# Mutating an antibody Fv against a carboxypeptidase-like regulatory domain-containing protein

The target is a carboxypeptidase-like regulatory domain-containing protein from Bacteroidota. Its site is a patch of loops and strands that presents hydrophobic and charged side chains close together.

Target sequence: MKNIILFIPLFLIGLTGFGQENDVATESAFTVEKENKVKILMPGTGTLKGTVYVLNEKNVIPLAFIDIKNGKQLQANKDGYFEVEVDTGNYEISITSAGYKDLIIKDFRIKWGKELTLKVSLANEKGLRKN

Starting antibody Fv: VH: DVQLQESGPSLVKPSQTLSLTCSVTGDSVTGDAWSWIRKFPGNRLEYMGFVRYNGSTNYNPSLKSRISITRDTSKNQYYLDLNSVTTEDTATYYCANSLYEYWGQGTLVTVSA VL: DIVLTQSPATLSVTPGNSVSLSCRASQSVDDNLHWYQQKSHESPRLLIKYATERMSGIPSRFSGSGSGTDFTLSINSVETEDFGMYFCQQLDLNPYTFGGGTKLEIK

The predicted pose of the binder on its target:
Amino acid sequence: MKNIILFIPLFLIGLTGFGQENDVATESAFTVEKENKVKILMPGTGTLKGTVYVLNEKNVIPLAFIDIKNGKQLQANKDGYFEVEVDTGNYEISITSAGYKDLIIKDFRIKWGKELTLKVSLANEKGLRKN
Amino acid sequence: DVQLQESGPSLVKPSQTLSLTCSVTGDSVTGDAWSWIRKFPGNRLEYMGFVRYNGSTNYNPSLKSRISITRDTSKNQYYLDLNSVTTEDTATYYCANSLYEYWGQGTLVTVSA
Amino acid sequence: DIVLTQSPATLSVTPGNSVSLSCRASQSVDDNLHWYQQKSHESPRLLIKYATERMSGIPSRFSGSGSGTDFTLSINSVETEDFGMYFCQQLDLNPYTFGGGTKLEIK
């Protein structure tokens, strides 16, 4: 199996503009950090793993909910890490946590015998502060 | 060398259950999945489903209401049951492993009154 | 379902010449496309996995290329033992569909 480094846009569908103004991201997003062959193959499945961070910070978001529609539902651990083995397919994935904007990933492929490592960044839902 | 061989009836009546066995010899039972594929008259191949070593299954959605694939690890065998067959189920049935590196020789099953 | 369209349906070739067989997917299957040969009265044989990876024991005259929706199996200097049916299959999305096949026959 070839090791393929897949670069996916940092931003998902949204109303934000970028590339013309500033480089600071304002919406929840993800990147694919690695795609590797799994160590132990379960035929007809792929592995999705990753860590959920606060957008633009090194802080993790513990216990975020990961919903792979028509696949599996799980929760990231206290370190913001999740790992799940899912049947191959094309999925909508939601990653959510209270106080943060939902991340909706459409048409995400789980590939036979491959593991994908995500970096997920969730934006604060409001972002306003009071005195 | 791994070898797979299909066995079962060559003729099944409509509305009955088609039952086939795939016997695996040689080395490679652990950690794999065991697939059934069929070839219709006219050379059309159809993925039917597989069973993994742990017993979990994946089925073609078009067959999900009628298909059952199971296995017996003590005999190195896995089984296809296809319920409520019609003449449209007439095909050559193959068993194969999950990466389709090993195939059985195929067995023709005719569904006819 | 992902439809795989193979062309041509029949390809007549004189041994020693080279050929290319096409497989087109109705939507992207990335690199999860696999090629099989089936000679008369034989079981299918896996030639190429993941679009380009030739299986051990398969002659070097066979090669695969493509990704996404357009895939090609090439046979350089066809030999008489190569005649038969060639199928593509996608393992990206259940049901894991096959193409309709290309018959390679002697001219």
């Amino acid at each position: 199996m070839k090791n393929i480094i897949l670069f996916i846009p940092l931003f998902l569908i949204g109303l934000t503009g970028f590339g013309q103004e500033n480089d600071v991201a304002t919406e929840s997003a993800f990147t694919v950090e690695k795609e590797n062959k799994v160590k132990i193959l379960m035929p007809g499945t792929g592995t999705l793993k990753g860590t959920v961070y606060v957008l633009n910070e090194k802080n993790v978001i513990p216990l975020a909910f990961i919903d792979i529609k028509n696949g599996k539902q799980l929760q990231a651990n206290k370190d913001g890490y999740f790992e799940v083995e899912v049947d191959t397919g094309n999925y909508e994935i939601s990653i959510t946590s209270a106080g943060y904007k939902d991340l909706i990933i459409k048409d995400f492929r789980i590939k036979w015998g491959k593991e994908l490592t995500l970096k997920v960044s969730l934006a604060n839902e409001k972002g306003l502060r009071k005195n | 060398d791994v070898q797979l061989q299909e066995s079962g009836p060559s003729l099944v009546k409509p509305s009955q259950t088609l039952s086939l066995t795939c016997s695996v010899t040689g080395d490679s039972v652990t950690g794999d999945a065991w697939s059934w594929i069929r070839k219709f008259p006219g050379n059309r191949l159809e993925y039917m489903g597989f069973v993994r070593y742990n017993g979990s299954t994946n089925y073609n959605p078009s067959l999900k209401s009628r298909i059952s694939i199971t296995r017996d690890t003590s005999k190195n065998q896995y089984y296809l049951d296809l319920n409520s067959v019609t003449t449209e189920d007439t095909a050559t049935y193959y068993c194969a492993n999950s990466l389709y590196e090993y195939w059985g020789q195929g067995t023709l099953v005719t569904v006819s009154a | 379902d992902i439809v795989l369209t193979q062309s041509p349906a029949t390809l007549s070739v004189t041994p020693g010449n080279s050929v290319s067989l096409s497989c087109r997917a109705s939507q992207s299957v990335d690199d999860n496309l696999h090629w099989y040969q089936q000679k008369s009265h034989e079981s299918p044989r896996l030639l190429i996995k993941y679009a380009t990876e030739r299986m051990s024991g398969i002659p070097s005259r066979f090669s695969g290329s493509g990704s996404g929706t357009d895939f090609t199996l090439s046979i350089n200097s066809v030999e008489t033992e190569d005649f038969g049916m060639y199928f593509c299959q996608q393992l990206d999305l259940n049901p894991y569909t096959f193409g309709g096949g290309t018959k390679l026959e002697i001219k």

Antibody residues carry H: for the heavy chain or L: for the light chain and are numbered sequentially along each; residues without a prefix are the target's. At the start, the heavy chain mainly faces the loop from Met42 to Gly44, the light chain reaches Thr88, Arg109, Lys111 and Lys114, and both meet Trp112.

Every structure and outcome here is computed, not measured in an assay. Each round mutates the current lead, the best design so far, and is compared with it.

## Round 1: L:p.Asp92Gly

L:Asp92, in CDR-L3, lies against Arg109 and forms a salt bridge with it. The computed result of L:p.Asp92Gly is weaker binding to the target.

The variant cannot be placed reliably on the site. Glycine removes the side chain and frees the backbone, so a looser loop may be the cost. The starting design remains the lead.

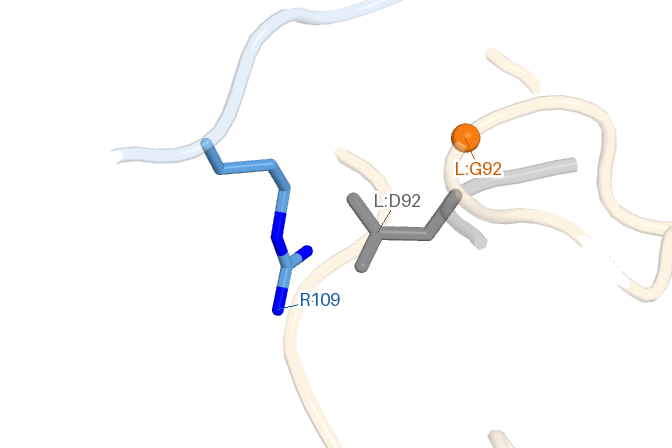
L:p.Asp92Gly beside Arg109, with the old side chain in gray, the new residue in orange and the target in blue. Each close-up shows one of several predicted models, with close polar atoms joined by dashes; the discussion ignores those that don't recur across predictions.

## Round 2: H:p.Arg52Leu

H:Arg52, in CDR-H2, rests against Met42, hydrogen-bonds to the Pro43 backbone and pairs with Asp87. All told, the H:p.Arg52Leu variant is predicted to bind far more weakly.

No dependable bound structure emerges. Leucine offers neither a charge nor a side-chain hydrogen-bond donor, which suggests that the arginine's polar tip anchors this loop. The mutation is dropped.

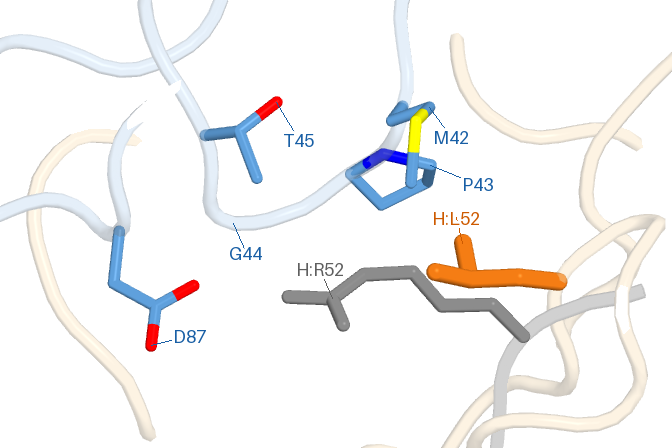
H:p.Arg52Leu with Met42, Pro43 and Asp87.

## Round 3: L:p.Asp92Val

Valine now replaces L:Asp92, the salt-bridge partner of Arg109. Against the target, the L:p.Asp92Val form is predicted to perform better than the current lead.

L:Val92 leans on Lys111, and its backbone hydrogen-bonds to that of Trp112. Nearby, L:Leu93 gains contact with Arg109 and Lys111, and L:Asn94 gains a backbone hydrogen bond to Thr88. The L:Asp31 salt bridge to Lys114 and the L:Tyr50 hydrogen bond to the Trp112 backbone disappear.

Evidently the bridge to Arg109 is dispensable. Unlike glycine, β-branched valine restricts the backbone and may seat the loop more closely. This variant becomes the lead.

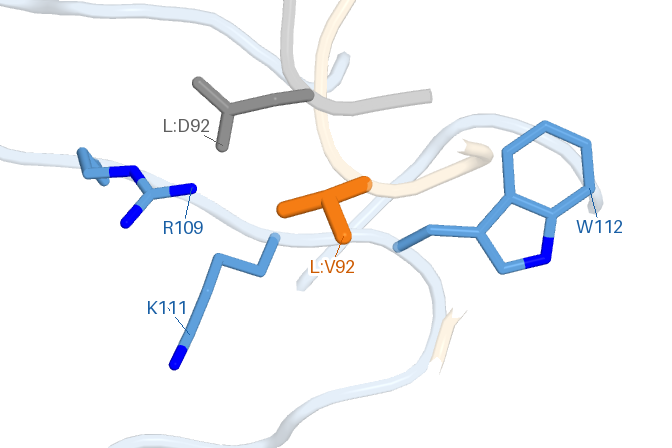
L:p.Asp92Val with Arg109, Lys111 and Trp112.

## Round 4: L:p.Tyr96Val

L:Tyr96, in CDR-L3, hydrogen-bonds to Thr88 and sits against Trp112. The modelled affinity of the L:p.Tyr96Val variant comes out far behind that of the lead.

Its position on the target is uncertain. Valine has neither ring nor hydroxyl and is probably too short to serve either partner. Tyrosine stays.

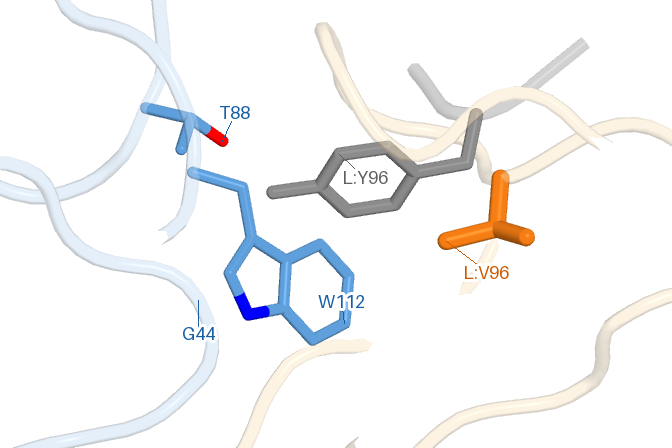
L:p.Tyr96Val with Gly44, Thr88 and Trp112.

## Round 5: L:p.Asp30Glu

L:Asp30, in CDR-L1, forms a salt bridge with Lys111 and lies near the like-charged Glu35. As a result of L:p.Asp30Glu, predicted affinity decreases.

The longer side chain lies along Lys111 and bridges to both it and Lys114, while remaining near Glu35. These added contacts do not explain the decline, though immobilizing a more flexible side chain may cost more than they repay. Aspartate is retained.

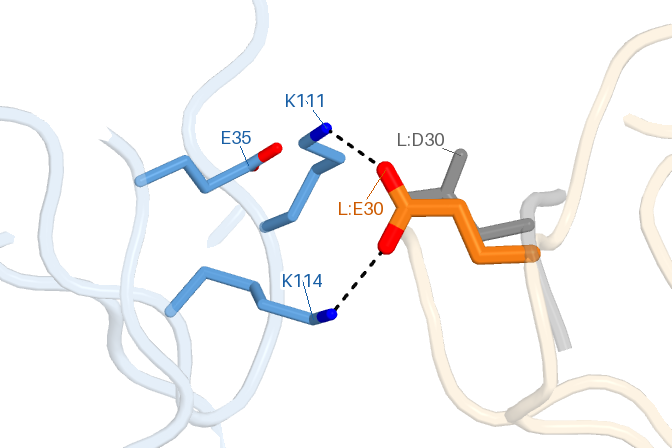
L:p.Asp30Glu with Glu35, Lys111 and Lys114.

## Round 6: L:p.Tyr96Arg

Arginine takes the place of L:Tyr96, which spans Thr88 and Trp112. The expected effect of L:p.Tyr96Arg on binding is to weaken it greatly.

The complex is not predicted with confidence. Arginine has reach and can donate hydrogen bonds, yet it fares as poorly as valine, so the rigid, neutral phenol ring seems to be what fits. The lead is unchanged.

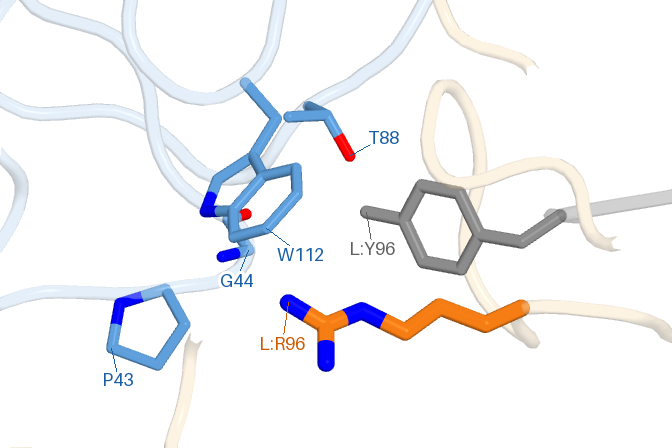
L:p.Tyr96Arg with Pro43, Gly44, Thr88 and Trp112.

## Round 7: H:p.Arg52Leu, L:p.Leu91Tyr and L:p.Asn94Glu

H:Arg52 engages Met42, Pro43 and Asp87. In CDR-L3, L:Leu91 contacts Trp112 and L:Asn94 makes its backbone hydrogen bond to Thr88. The three mutations together yield far weaker computed binding.

No trustworthy arrangement is found. H:p.Arg52Leu was damaging alone and could account for this, so the light-chain mutations cannot be judged. None is kept.

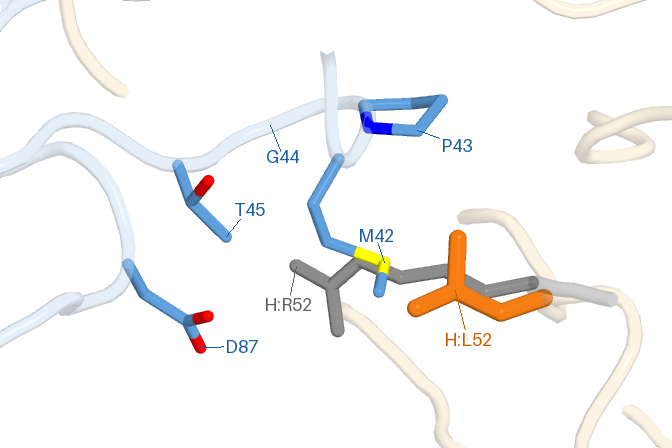
H:p.Arg52Leu near Met42, Pro43 and Asp87, with the variant laid onto the earlier design's pose.

## Round 8: L:p.Leu93Ile

L:Leu93, in CDR-L3, touches Gly89, Arg109 and Lys111. Overall, the L:p.Leu93Ile variant is predicted to bind more strongly.

Isoleucine keeps only the Gly89 contact, so the contacts do not account for the gain. Another β-branched residue beside L:Val92 may steady the loop. The mutation is carried forward.

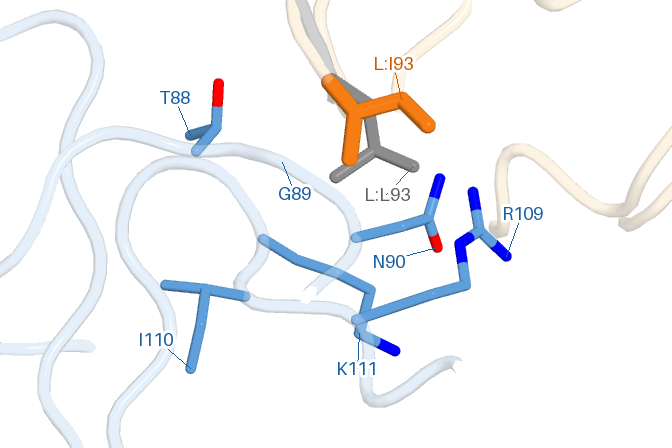
L:p.Leu93Ile with Thr88, Gly89, Arg109 and Lys111.

## Round 9: H:p.Tyr53Pro, H:p.Asn58Leu and L:p.Leu91Arg

In CDR-H2, H:Tyr53 rests on Met42 and H:Asn58 only grazes Gly44 and Asp87. L:Leu91 lies against Trp112. In the model, the triple mutant outperforms the current lead.

H:Leu58 settles against Gly44 and Asp87, whereas H:Pro53 and L:Arg91 have just marginal contact with Met42 and Trp112, respectively. Leucine may fill space that asparagine left open, but this round cannot apportion the credit. All three mutations enter the lead.

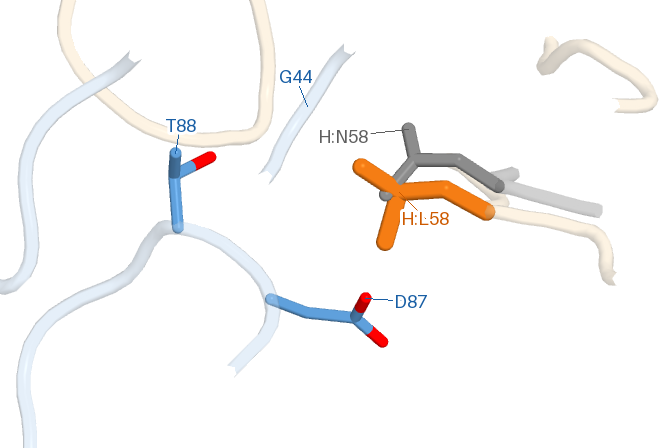
H:p.Asn58Leu with Gly44, Asp87 and Thr88.

## Round 10: H:p.Arg52Lys, L:p.Val92Gly and L:p.Ile93Phe

H:Arg52 still holds Met42, Pro43 and Asp87. L:Val92 meets Lys111 and the Trp112 backbone, and L:Ile93 now touches Thr88 as well as Gly89. The predicted affinity of this variant falls far behind the lead's.

Its binding geometry is unresolved. Lysine keeps the charge but lacks arginine's branched hydrogen-bonding tip, glycine loosens the loop, and phenylalanine adds bulk. Any of these could be responsible, and all are discarded.

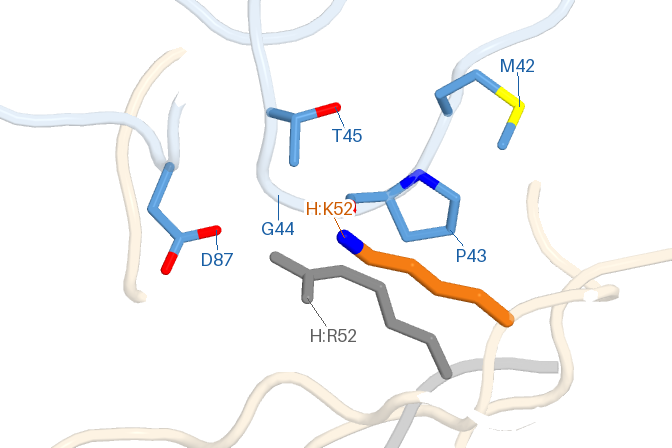
H:p.Arg52Lys with Met42, Pro43 and Asp87.

## Round 11: L:p.Val92Phe

L:Val92 contacts Lys111 through its side chain and Trp112 through its backbone. With L:p.Val92Phe, modelled affinity drops sharply.

Phenylalanine preserves both interactions and also reaches Lys114, but its neighbors rearrange. L:Ser28 loses its backbone hydrogen bond to Arg109, and L:Asp30 switches from Lys111 to Lys114. L:Gln27 gains a hydrogen bond to Arg109 and L:Asn94 moves against Thr88, evidently without compensating. The large ring probably disturbs the fit of CDR-L1, and valine stays.

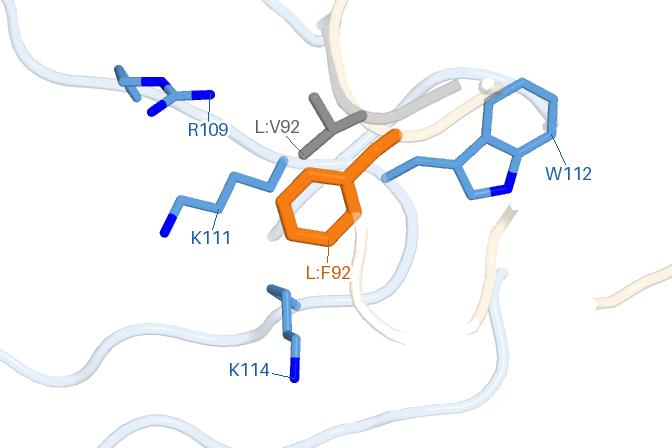
L:p.Val92Phe with Arg109, Lys111, Trp112 and Lys114.

## Round 12: H:p.Phe50Leu

H:Phe50, in CDR-H2, lies against both Pro43 and Trp112. What H:p.Phe50Leu is expected to do to binding is weaken it.

Leucine merely brushes Pro43 and no longer reaches Trp112, although L:Asp30 gains a salt bridge to Lys114. A broad aromatic face appears better suited to joining these two target rings. Phenylalanine is retained.

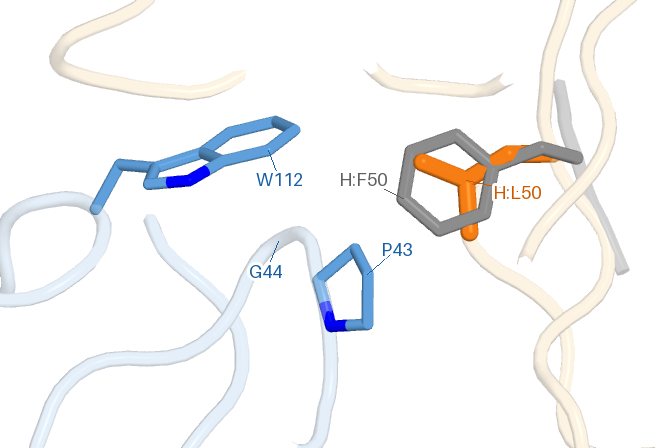
H:p.Phe50Leu with Pro43, Gly44 and Trp112.

## Round 13: H:p.Phe50Ile, H:p.Leu58Val and L:p.Ser28Arg

H:Phe50 spans Pro43 and Trp112, H:Leu58 covers Gly44 and Asp87, and the backbone of L:Ser28 in CDR-L1 hydrogen-bonds to Arg109. Computed binding for the combination is far weaker.

The variant has no reliable placement. Both heavy-chain mutations shrink hydrophobic side chains, while the new arginine could repel Arg109. These effects cannot be separated, and the lead stands.

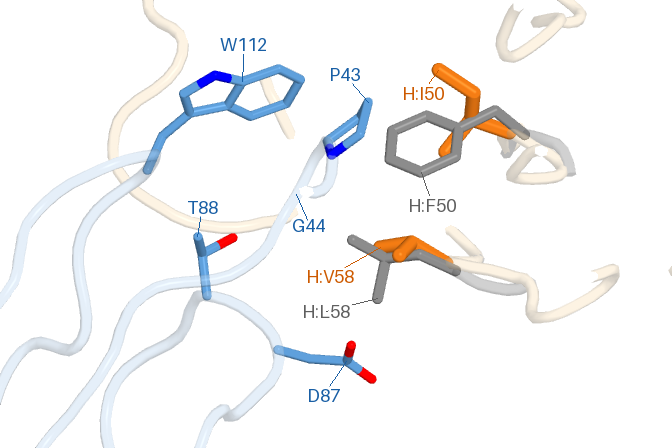
H:p.Phe50Ile and H:p.Leu58Val near Pro43, Gly44, Asp87 and Trp112, with the variant laid onto the earlier design's pose.

## Round 14: L:p.Arg91Leu

L:Arg91 makes only glancing contact with Trp112, and this mutation restores the original leucine. On balance, the L:p.Arg91Leu variant is predicted to bind more weakly.

Leucine regains fuller contact with Trp112, so the contacts do not explain the result. The reversion does isolate one mutation from round 9, showing that arginine is favored in this background, perhaps through an effect on the antibody's own structure. Arginine stays.

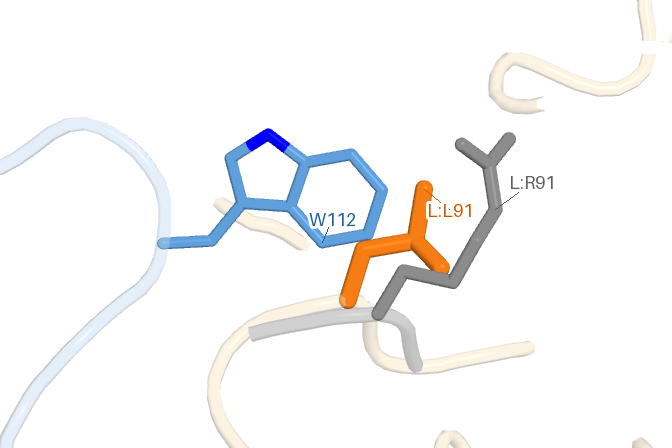
L:p.Arg91Leu beside Trp112.

## Round 15: H:p.Phe50Ile, H:p.Ser98Asp and L:p.Val92Arg

H:Phe50 contacts Pro43 and Trp112, H:Ser98 in CDR-H3 also touches Pro43, and L:Val92 meets Lys111 and Trp112. Against the target, this form is predicted to perform far worse than the current lead.

The model gives no credible complex. The variant loses an aromatic ring, puts a charge beside nonpolar Pro43 and brings arginine close to Lys111. Each is a plausible liability, but none is isolated. All three are rejected.

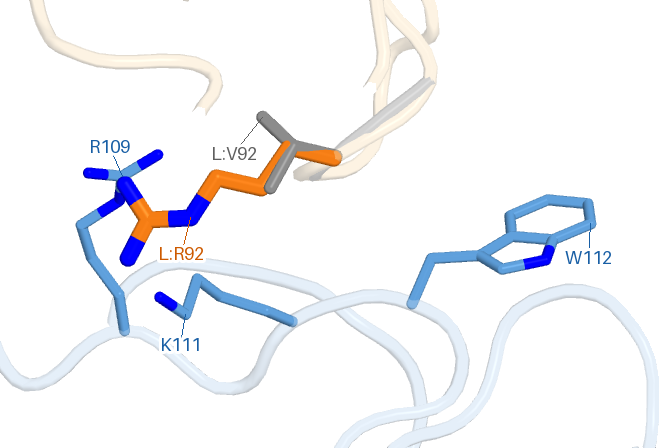
L:p.Val92Arg near Arg109, Lys111 and Trp112, with the variant laid onto the earlier design's pose.

## The final design

The best design is the lead from round 9, carrying H:p.Tyr53Pro, H:p.Asn58Leu, L:p.Leu91Arg, L:p.Asp92Val and L:p.Leu93Ile. It is predicted to bind far better than the starting Fv, and its interface is modelled with confidence.

Final sequence: VH: DVQLQESGPSLVKPSQTLSLTCSVTGDSVTGDAWSWIRKFPGNRLEYMGFVRPNGSTLYNPSLKSRISITRDTSKNQYYLDLNSVTTEDTATYYCANSLYEYWGQGTLVTVSA VL: DIVLTQSPATLSVTPGNSVSLSCRASQSVDDNLHWYQQKSHESPRLLIKYATERMSGIPSRFSGSGSGTDFTLSINSVETEDFGMYFCQQRVINPYTFGGGTKLEIK

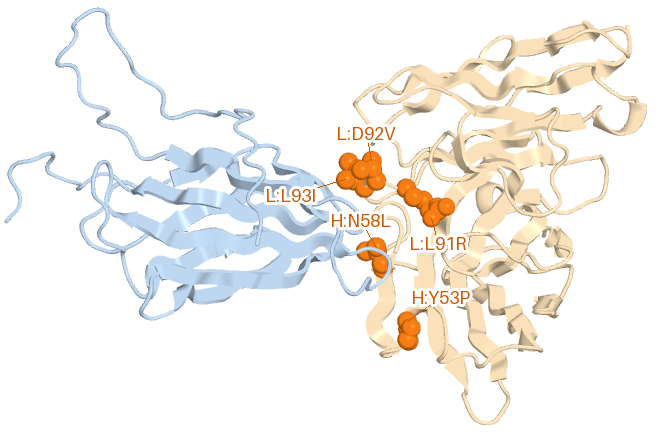
The whole final complex, with the target in pale blue, the antibody in pale orange and side chains that differ from the start as orange spheres.

## What the target wants from a binder

The predictions favor aromatic rings around Trp112: H:Phe50, which also covers Pro43, and L:Tyr96, which also hydrogen-bonds to Thr88. They favor H:Arg52 as the link between Asp87 and the Pro43 backbone. H:Ala33 and H:Ser98 sit against Pro43 and H:Leu58 against Gly44 and Asp87, though none of these is tested alone.

In CDR-L3, they favor compact, β-branched L:Val92 and L:Ile93, with backbone hydrogen bonds from the loop to Trp112 and Thr88. L:Arg91 is preferred to leucine for reasons the contacts leave open. In CDR-L1, the short L:Asp30 is preferred opposite Lys111, while the L:Ser28 backbone holds Arg109.

The predictions argue against replacing the two aromatic rings or H:Arg52, and against glycine or a bulky ring at L:92. They also give no reason to pursue Lys114, since every variant that gains a salt bridge to it is predicted to bind more weakly. At this site, fit appears to matter more than added contacts.